# Variants of a minibinder against a Streptomyces DUF3558 domain-containing protein

The target was a DUF3558 domain-containing protein from Streptomyces.

Target sequence: MQGLPRGRARSAWAAAIGAALLVASVSACSSSEPEREYATPKELCGAEVSATSLEPLLPPGKKIAVKPASAVGVKRCRLEVDGKVVFSTSVEKLGADTSARDVATSAIGVDPNDAGADNGRFIYSKTGAVGRVECPKTAGADSSFWVTARVSGDADAADMRRFIKEYATAAAGSGACAEG

Starting binder sequence: NKKEEAFTKASLRSFKKEVKKTGSSDLKKIEKIFEKYAAEAIKKLPNAGPFIHGFLKIIDYKLEIKD

Co-folded model of the target and the binder:
Amino acid sequence: MQGLPRGRARSAWAAAIGAALLVASVSACSSSEPEREYATPKELCGAEVSATSLEPLLPPGKKIAVKPASAVGVKRCRLEVDGKVVFSTSVEKLGADTSARDVATSAIGVDPNDAGADNGRFIYSKTGAVGRVECPKTAGADSSFWVTARVSGDADAADMRRFIKEYATAAAGSGACAEG
Amino acid sequence: NKKEEAFTKASLRSFKKEVKKTGSSDLKKIEKIFEKYAAEAIKKLPNAGPFIHGFLKIIDYKLEIKD
Repeated sequence: MQGLPRGRARSAWAAAIGAALLVASVSACSSSEPEREYATPKELCGAEVSATSLEPLLPPGKKIAVKPASAVGVKRCRLEVDGKVVFSTSVEKLGADTSARDVATSAIGVDPNDAGADNGRFIYSKTGAVGRVECPKTAGADSSFWVTARVSGDADAADMRRFIKEYATAAAGSGACAEG
Repeated sequence: NKKEEAFTKASLRSFKKEVKKTGSSDLKKIEKIFEKYAAEAIKKLPNAGPFIHGFLKIIDYKLEIKD
């Protein structure tokens, strides 16, 4: 029943063995909220994001892993906290006439009738978002580029809106418009 | 091709509704739903491959974060 793996890389040397008995000041830390013991990633599979935008969407936990993934027609970036996927993003290349409502239709965590922003460029909820990547010059001119995001629990919708806007910019800067 | 787009949008909306009502652990039911929609797309579309991507994407979303 205990999922207690050992072995932290916190190699703060056990030179204090002699006084170990006096660790009794383990204040029964009454922290009312579990802590994030992991560092928030600074990028999502090649797209730089700020910790300010990403942290509010992530749960407490001990270890985070960034896992790139591919699905048919989409490239994903999944974040796992303690072995469970808690956050997922995607970058998608779609047809030129695609709307945010179309993208939300094929996503879970956000629906076409959820809150909109920036004249329909973004649709978001407390569980997910979609957004158009602004590409000044797309090869072929018959494409549009989109980002999505989804969390496993509930988040603040304003936090999700802020994240998807930043992520759309980050995806454009990471080469999504040139290579897809 | 407006007829193909209309069919795809309607199918994706319906498929998503069915998948959302299904628990993420009920893989057999999810697979059966997918097979139904894929078979219909194959019958209605000259090249169903590109349009099946939407169904697979919804399934991938459904399975990646358990409910």

All structures and effects on binding described here were predicted by a model, and none was measured in a laboratory.

## 1. K9R

The change K9R weakened predicted binding relative to the starting design, which remained the baseline. Lys9, in the binder's first helix, had formed a salt bridge with target Asp102. With arginine there, the model could not place the binder reliably. Both residues are positively charged, so charge alone did not explain the result.

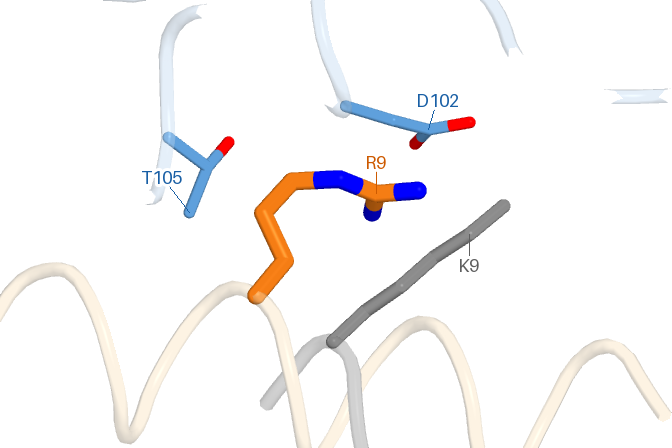
K9R near target Asp102 and Thr105, with the old side chain in gray, the new one in orange and target residues in blue. Each close-up shows one of several predicted models, with close polar atoms joined by dashes; the description keeps to bonds found in a majority of the models.

## 2. Y61Q

With Y61Q, the design was expected to be a far stronger binder, and it became the baseline. Tyr61, in the binder's third helix, had hydrogen-bonded to target Ser90 and Thr148. Glutamine bonded instead to the backbone of target Ser106 and Ile108, while retaining the packing against Arg76, Ala107 and Ile108 and a backbone hydrogen bond to Arg150. Binder Lys16 and His53 also gained hydrogen bonds to the target backbone, although Lys20 lost its salt bridge to target Asp111. A smaller, uncharged side chain probably suited this site better than the aromatic ring.

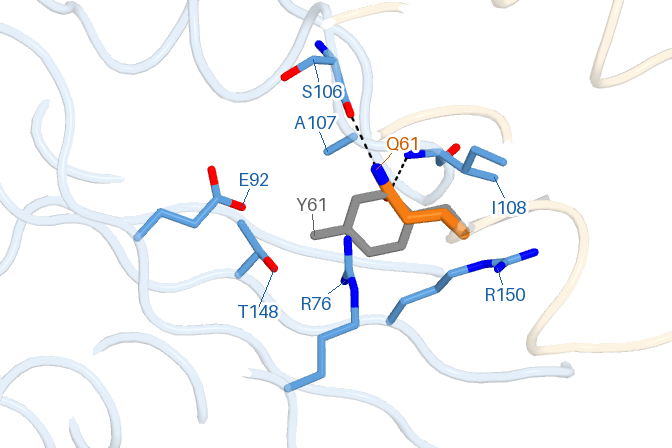
Y61Q among target Arg76, Ser106, Ala107, Ile108, Thr148 and Arg150.

## 3. K9Y+I58Q

K9Y+I58Q was much less likely to bind, by the model, and was set aside. The changes removed the charge that binder Lys9 offered to target Asp102 and put a polar amide where binder Ile58 had rested against target Ser106 and Ile108. No dependable complex emerged, and either change could have been responsible.

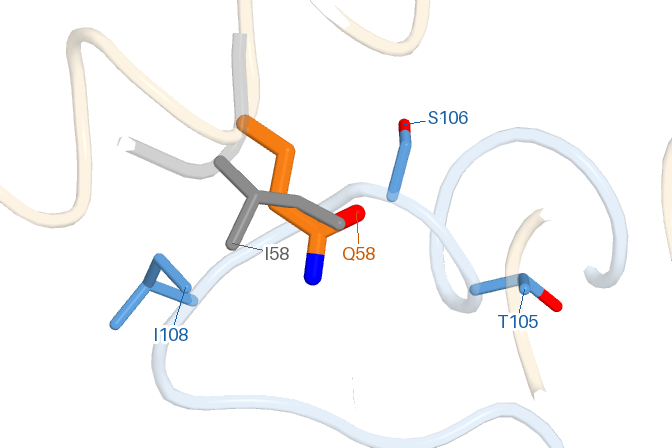
I58Q beside target Thr105, Ser106 and Ile108.

## 4. R13Y+E31K+H53F

The modelled interface deteriorated sharply under R13Y+E31K+H53F, so the baseline stood. Binder Tyr13 packed against target Thr105 and Pro112, where arginine had only grazed Thr105, and position 31, in the second helix, made no lasting contact with the target. Binder Phe53 still touched target Val72 but could not reproduce histidine's hydrogen bond to its backbone. Among other losses, binder Asp60 gave up its salt bridge with target Arg78. The cost could not be assigned to one change.

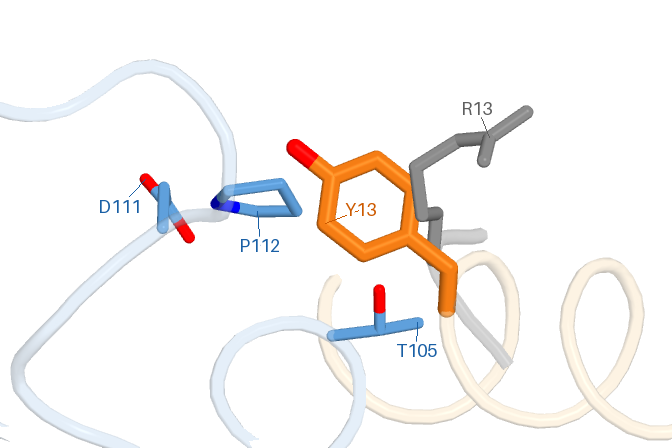
R13Y with target Thr105, Asp111 and Pro112.

## 5. Q61M

Q61M underperformed the baseline in silico, and glutamine was retained. Binder Met61 still lay against target Ala107 and Ile108, but it lost both the side-chain hydrogen bonds to the target backbone and the packing against Arg76. Binder Glu64 also lost a salt bridge to that arginine. The flexible methionine apparently offered nothing in exchange.

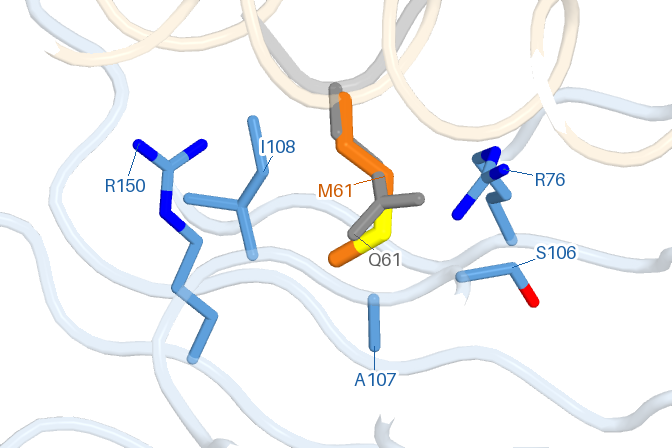
Q61M among target Arg76, Ser106, Ala107, Ile108 and Arg150.

## 6. R13S+K57Q

Predicted binding was far weaker for R13S+K57Q, which was dropped. Binder Arg13 had hardly reached the target, whereas Lys57 had lain across target Val72 and Val74 and paired its charge with Glu92. The variant had no trustworthy placement. Loss of the lysine's salt bridge seemed the likelier cause, although the changes were not separated.

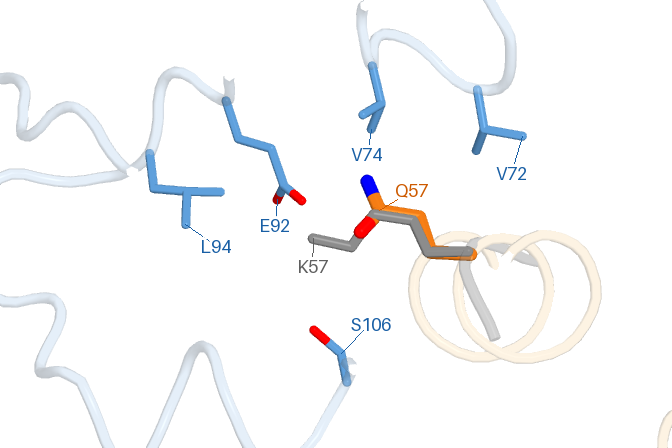
K57Q, laid onto the earlier design's pose, near target Val72, Val74 and Glu92.

## 7. K9G+H53F+I58W

The design bearing K9G+H53F+I58W was expected to be a much weaker binder and was not kept. Glycine removed the binder side chain that had paired with target Asp102, phenylalanine removed the group that had bonded to the backbone of target Val72, and tryptophan added bulk facing target Ser106 and Ile108. Since the complex was poorly defined, their individual effects remained unknown.

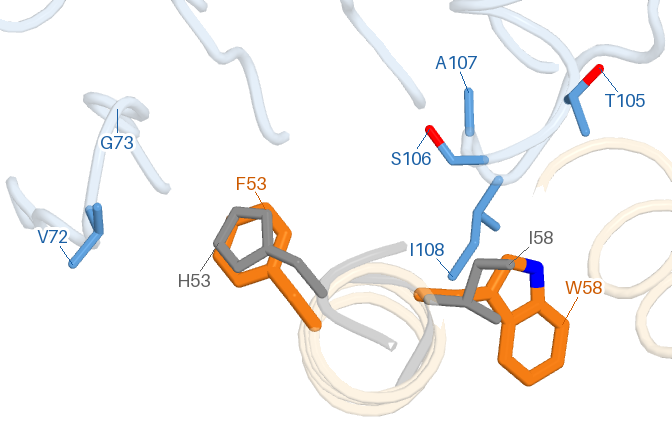
H53F and I58W near target Val72, Gly73, Ser106 and Ile108.

## 8. I58F

On its own, I58F made the design far less likely to bind, by the model, and isoleucine stayed. Binder Ile58 had packed against target Ser106 and Ile108, but with phenylalanine no reliable arrangement was found. Together with the designs containing glutamine and tryptophan here, this suggested that the site needed isoleucine's size and shape as well as its hydrophobicity.

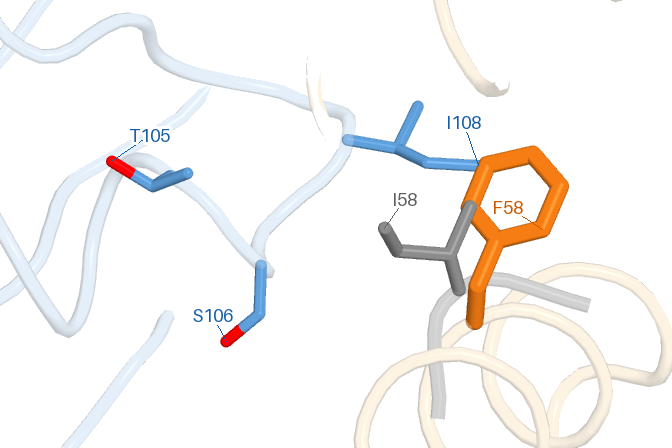
I58F, laid onto the earlier design's pose, beside target Thr105, Ser106 and Ile108.

## 9. Q61R+I65F

Q61R+I65F gave weaker predicted binding and left the baseline in place. Binder Arg61 hydrogen-bonded to target Ser88, Ser90 and Thr148 but brought a positive charge close to Arg76. In the binder's terminal loop, Phe65 spread beyond isoleucine's contacts with target Val85, Arg150 and Ser152, while binder His53 lost its hold on target Val72. Charge repulsion may have outweighed the extra packing, though neither change was tested alone.

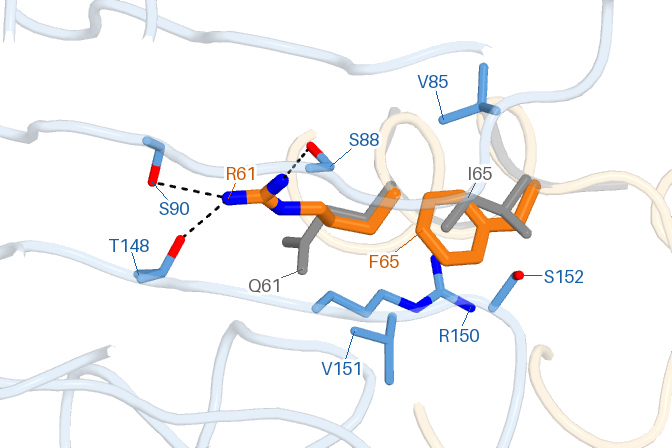
Q61R and I65F with target Val85, Ser88, Ser90, Thr148, Arg150 and Ser152.

## 10. R13Y+K20E

R13Y+K20E outperformed the baseline in silico, and both changes were carried forward. Neither original residue had more than brushed the target. Binder Tyr13 now lay against target Thr105, Asp111 and Pro112, while binder Glu20 packed against target Ile108 and hydrogen-bonded to the backbone of Gly109. The glutamate sat near the like charge of target Asp111, a cost perhaps offset by a new salt bridge from binder Lys17 to that aspartate. R13Y had also appeared in design 4, suggesting that its companions caused that decline.

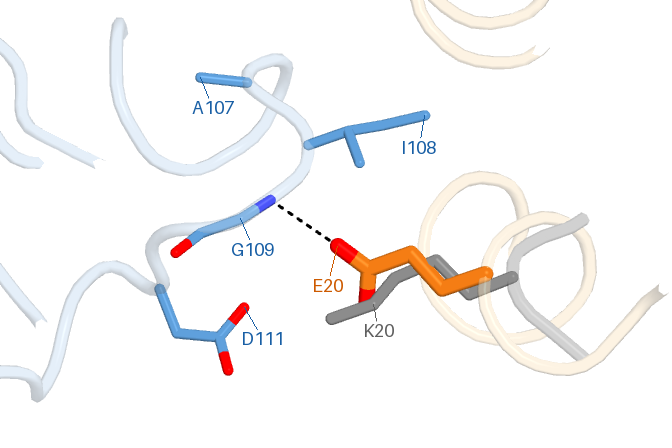
K20E beside target Ala107, Ile108, Gly109 and Asp111.

## 11. K16Y+E64K+I65V

By the model, K16Y+E64K+I65V was much less likely to bind, and it was discarded. Binder Lys16 had hydrogen-bonded to the backbone of target Ala104, Ala107 and Val110 while pairing with Asp111, a role that tyrosine could hardly fill. The other changes reversed the charge facing target Arg78 and shortened the side chain against target Val85. The binder's position became too uncertain to show which loss mattered most.

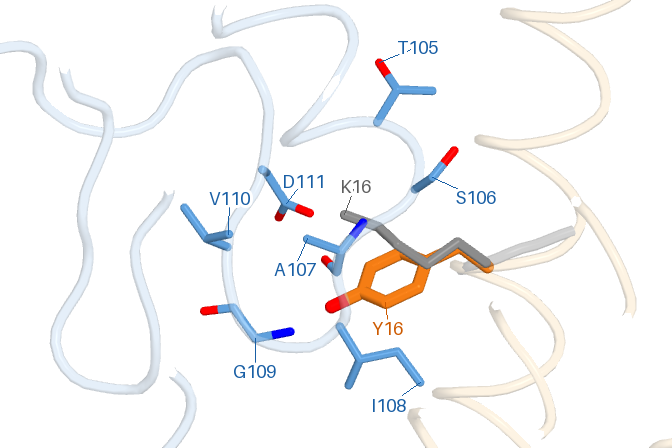
K16Y, laid onto the earlier design's pose, with target residues Thr105 through Asp111.

## 12. L12V+Y13I+K62E

With L12V+Y13I+K62E the modelled interface deteriorated greatly, and the baseline was unchanged. Binder Val12 gained packing against target Thr105 and Ser106, and position 62 exchanged contact with target Ile108 for a salt bridge to Arg150. Binder Ile13 reached only target Thr105, losing the ring's contacts with Asp111 and Pro112. The lost packing may have outweighed the gains, but the contacts did not clearly explain so large a decline.

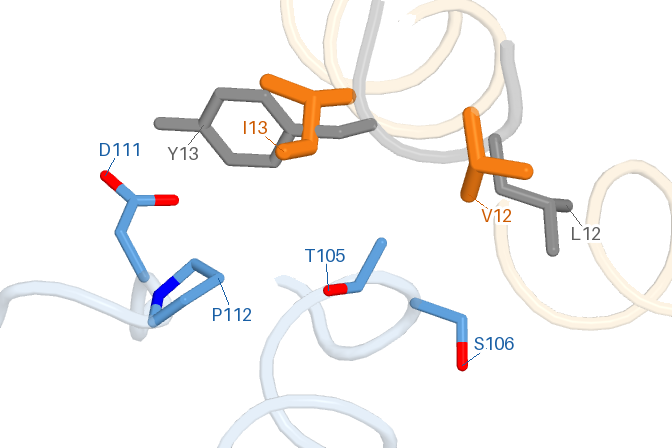
Y13I and L12V near target Thr105, Ser106, Asp111 and Pro112.

## 13. K66P

K66P left predicted binding about the same and was not adopted. Neither lysine nor proline made a persistent contact with the target from this position in the binder's terminal loop, which probably explained the tolerance.

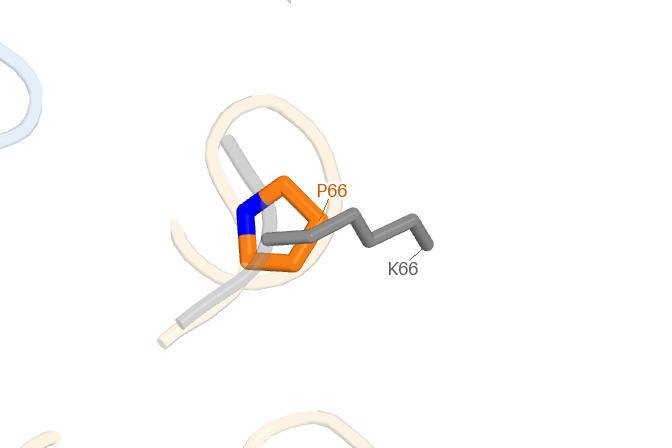
K66P, with no target residue close enough to be drawn.

## 14. K17N+Q61I

K17N+Q61I performed on a par with the baseline in silico and did not replace it. Binder Asn17 lost the salt bridge to target Asp111, although binder Tyr13 gained a hydrogen bond there. Binder Ile61 lacked glutamine's side-chain hydrogen bonds but packed against target Arg76 as well as Ile108. Those bonds therefore seemed dispensable when a compact, neutral side chain supplied packing instead.

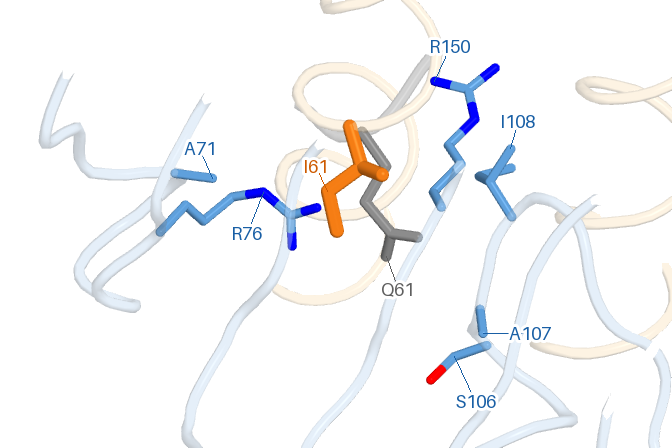
Q61I among target Ala71, Arg76, Ser106, Ile108 and Arg150.

## 15. K17N+Q61E

K17N+Q61E was expected to be a far weaker binder and was rejected. It differed from the preceding design only at binder position 61, which implicated the glutamate. Glu61 kept a hydrogen bond to the backbone of target Ile108 but lost the one to Ser106 and approached the negative charge of target Glu92. With target Arg76 also nearby, this site appeared unsuited to either charge.

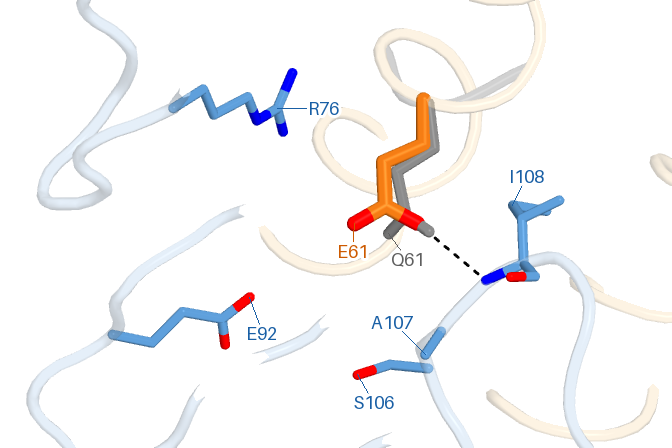
Q61E, with the old binder laid onto the new pose, near target Arg76, Glu92, Ser106 and Ile108.

## 16. E64K

Predicted binding was much weaker after the single change E64K, so glutamate was retained. Binder Glu64, at the end of the third helix, had formed a salt bridge with target Arg78 and a hydrogen bond with Ser88. Lysine still touched the arginine but lost both interactions, presumably turning attraction into repulsion.

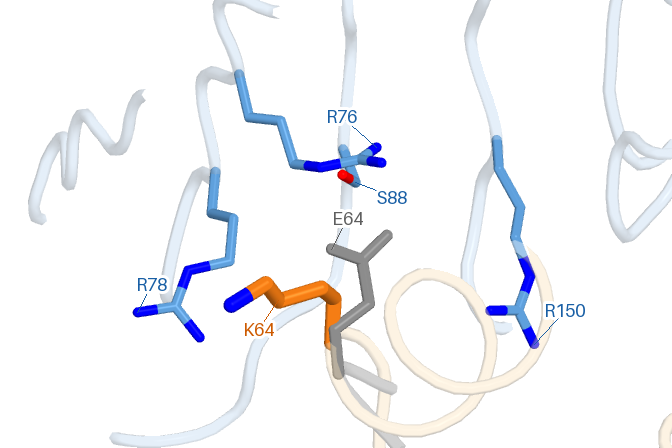
E64K with target Arg76, Arg78, Ser88 and Arg150.

## 17. G23P+F51L+H53L

The modelled interface improved with G23P+F51L+H53L, which became the baseline. Binder Leu53 packed against target Val72, as histidine had, and binder Glu64 gained packing against target Ser88. Binder positions 23, in a loop, and 51, in the third helix, had no stable target contact before or after. Leucine may have matched the nonpolar valine better, or the other changes may have helped the binder's fold; the contacts did not settle this.

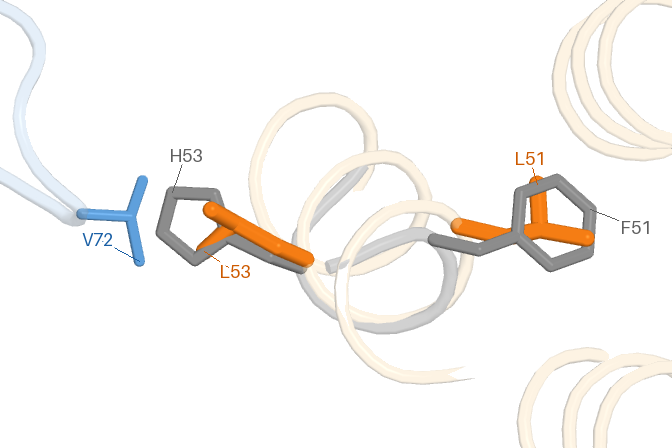
H53L and F51L, shown with target Val72.

## 18. K62E+E64K

K62E+E64K underperformed in silico and was not carried forward. Binder Glu62 again traded packing against target Ile108 for a salt bridge with Arg150. Binder Lys64 lost the contacts with target Arg78 and Ser88 and only skimmed Val85. The new ion pair apparently did not make up for these losses.

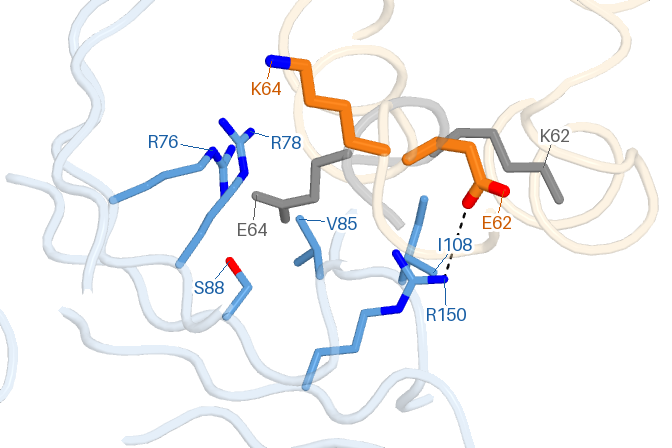
E64K and K62E near target Arg78, Val85, Ser88, Ile108 and Arg150.

## The best design and the target's preferences

Design 17 ranked best overall. It carried R13Y+K20E+G23P+F51L+H53L+Q61 in place of the starting Tyr61, and its predicted binding was far stronger than that of the starting design.

Final binder sequence: NKKEEAFTKASLYSFKKEVEKTPSSDLKKIEKIFEKYAAEAIKKLPNAGPLILGFLKIIDQKLEIKD

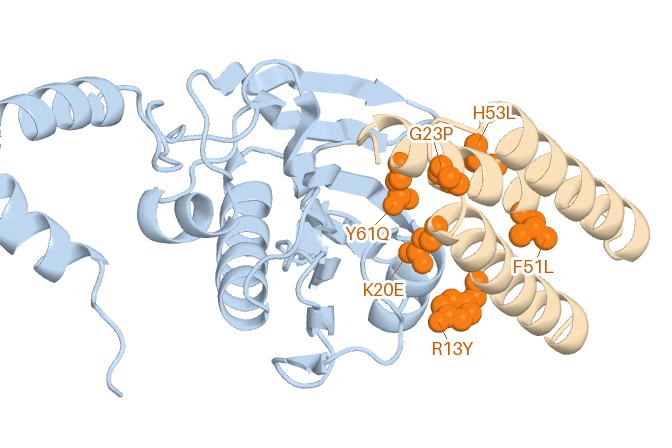
The final complex, with the target in pale blue, the binder in pale orange and side chains that differ from the start as orange spheres.

Along the binder's first helix, the predictions favored Lys9 opposite target Asp102, and Lys16 against the target backbone from Ala104 to Val110. Binder Tyr13 and Glu20 were favored as a pair along the neighboring target loop, whereas the salt bridge from binder Lys17 appeared less important.

On the third helix, they favored a compact, uncharged residue at position 61, either glutamine or isoleucine, and the branched Ile58 against target Ser106 and Ile108. Charges were complementary, with binder Lys57 facing target Glu92, and binder Asp60 and Glu64 facing the target's Arg76 and Arg78 patch. Binder Leu53 and, just past the helix, Ile65 supplied nonpolar contacts to target Val72 and Val85, respectively.

The predictions disfavored arginine at binder position 9, aromatic bulk at 58, tyrosine, methionine or glutamate at 61, and lysine at 64. Designs that replaced binder Lys16 or Lys57, or introduced Phe53, Arg61 or Glu62, also ranked lower, although those changes were seen only in combination with others.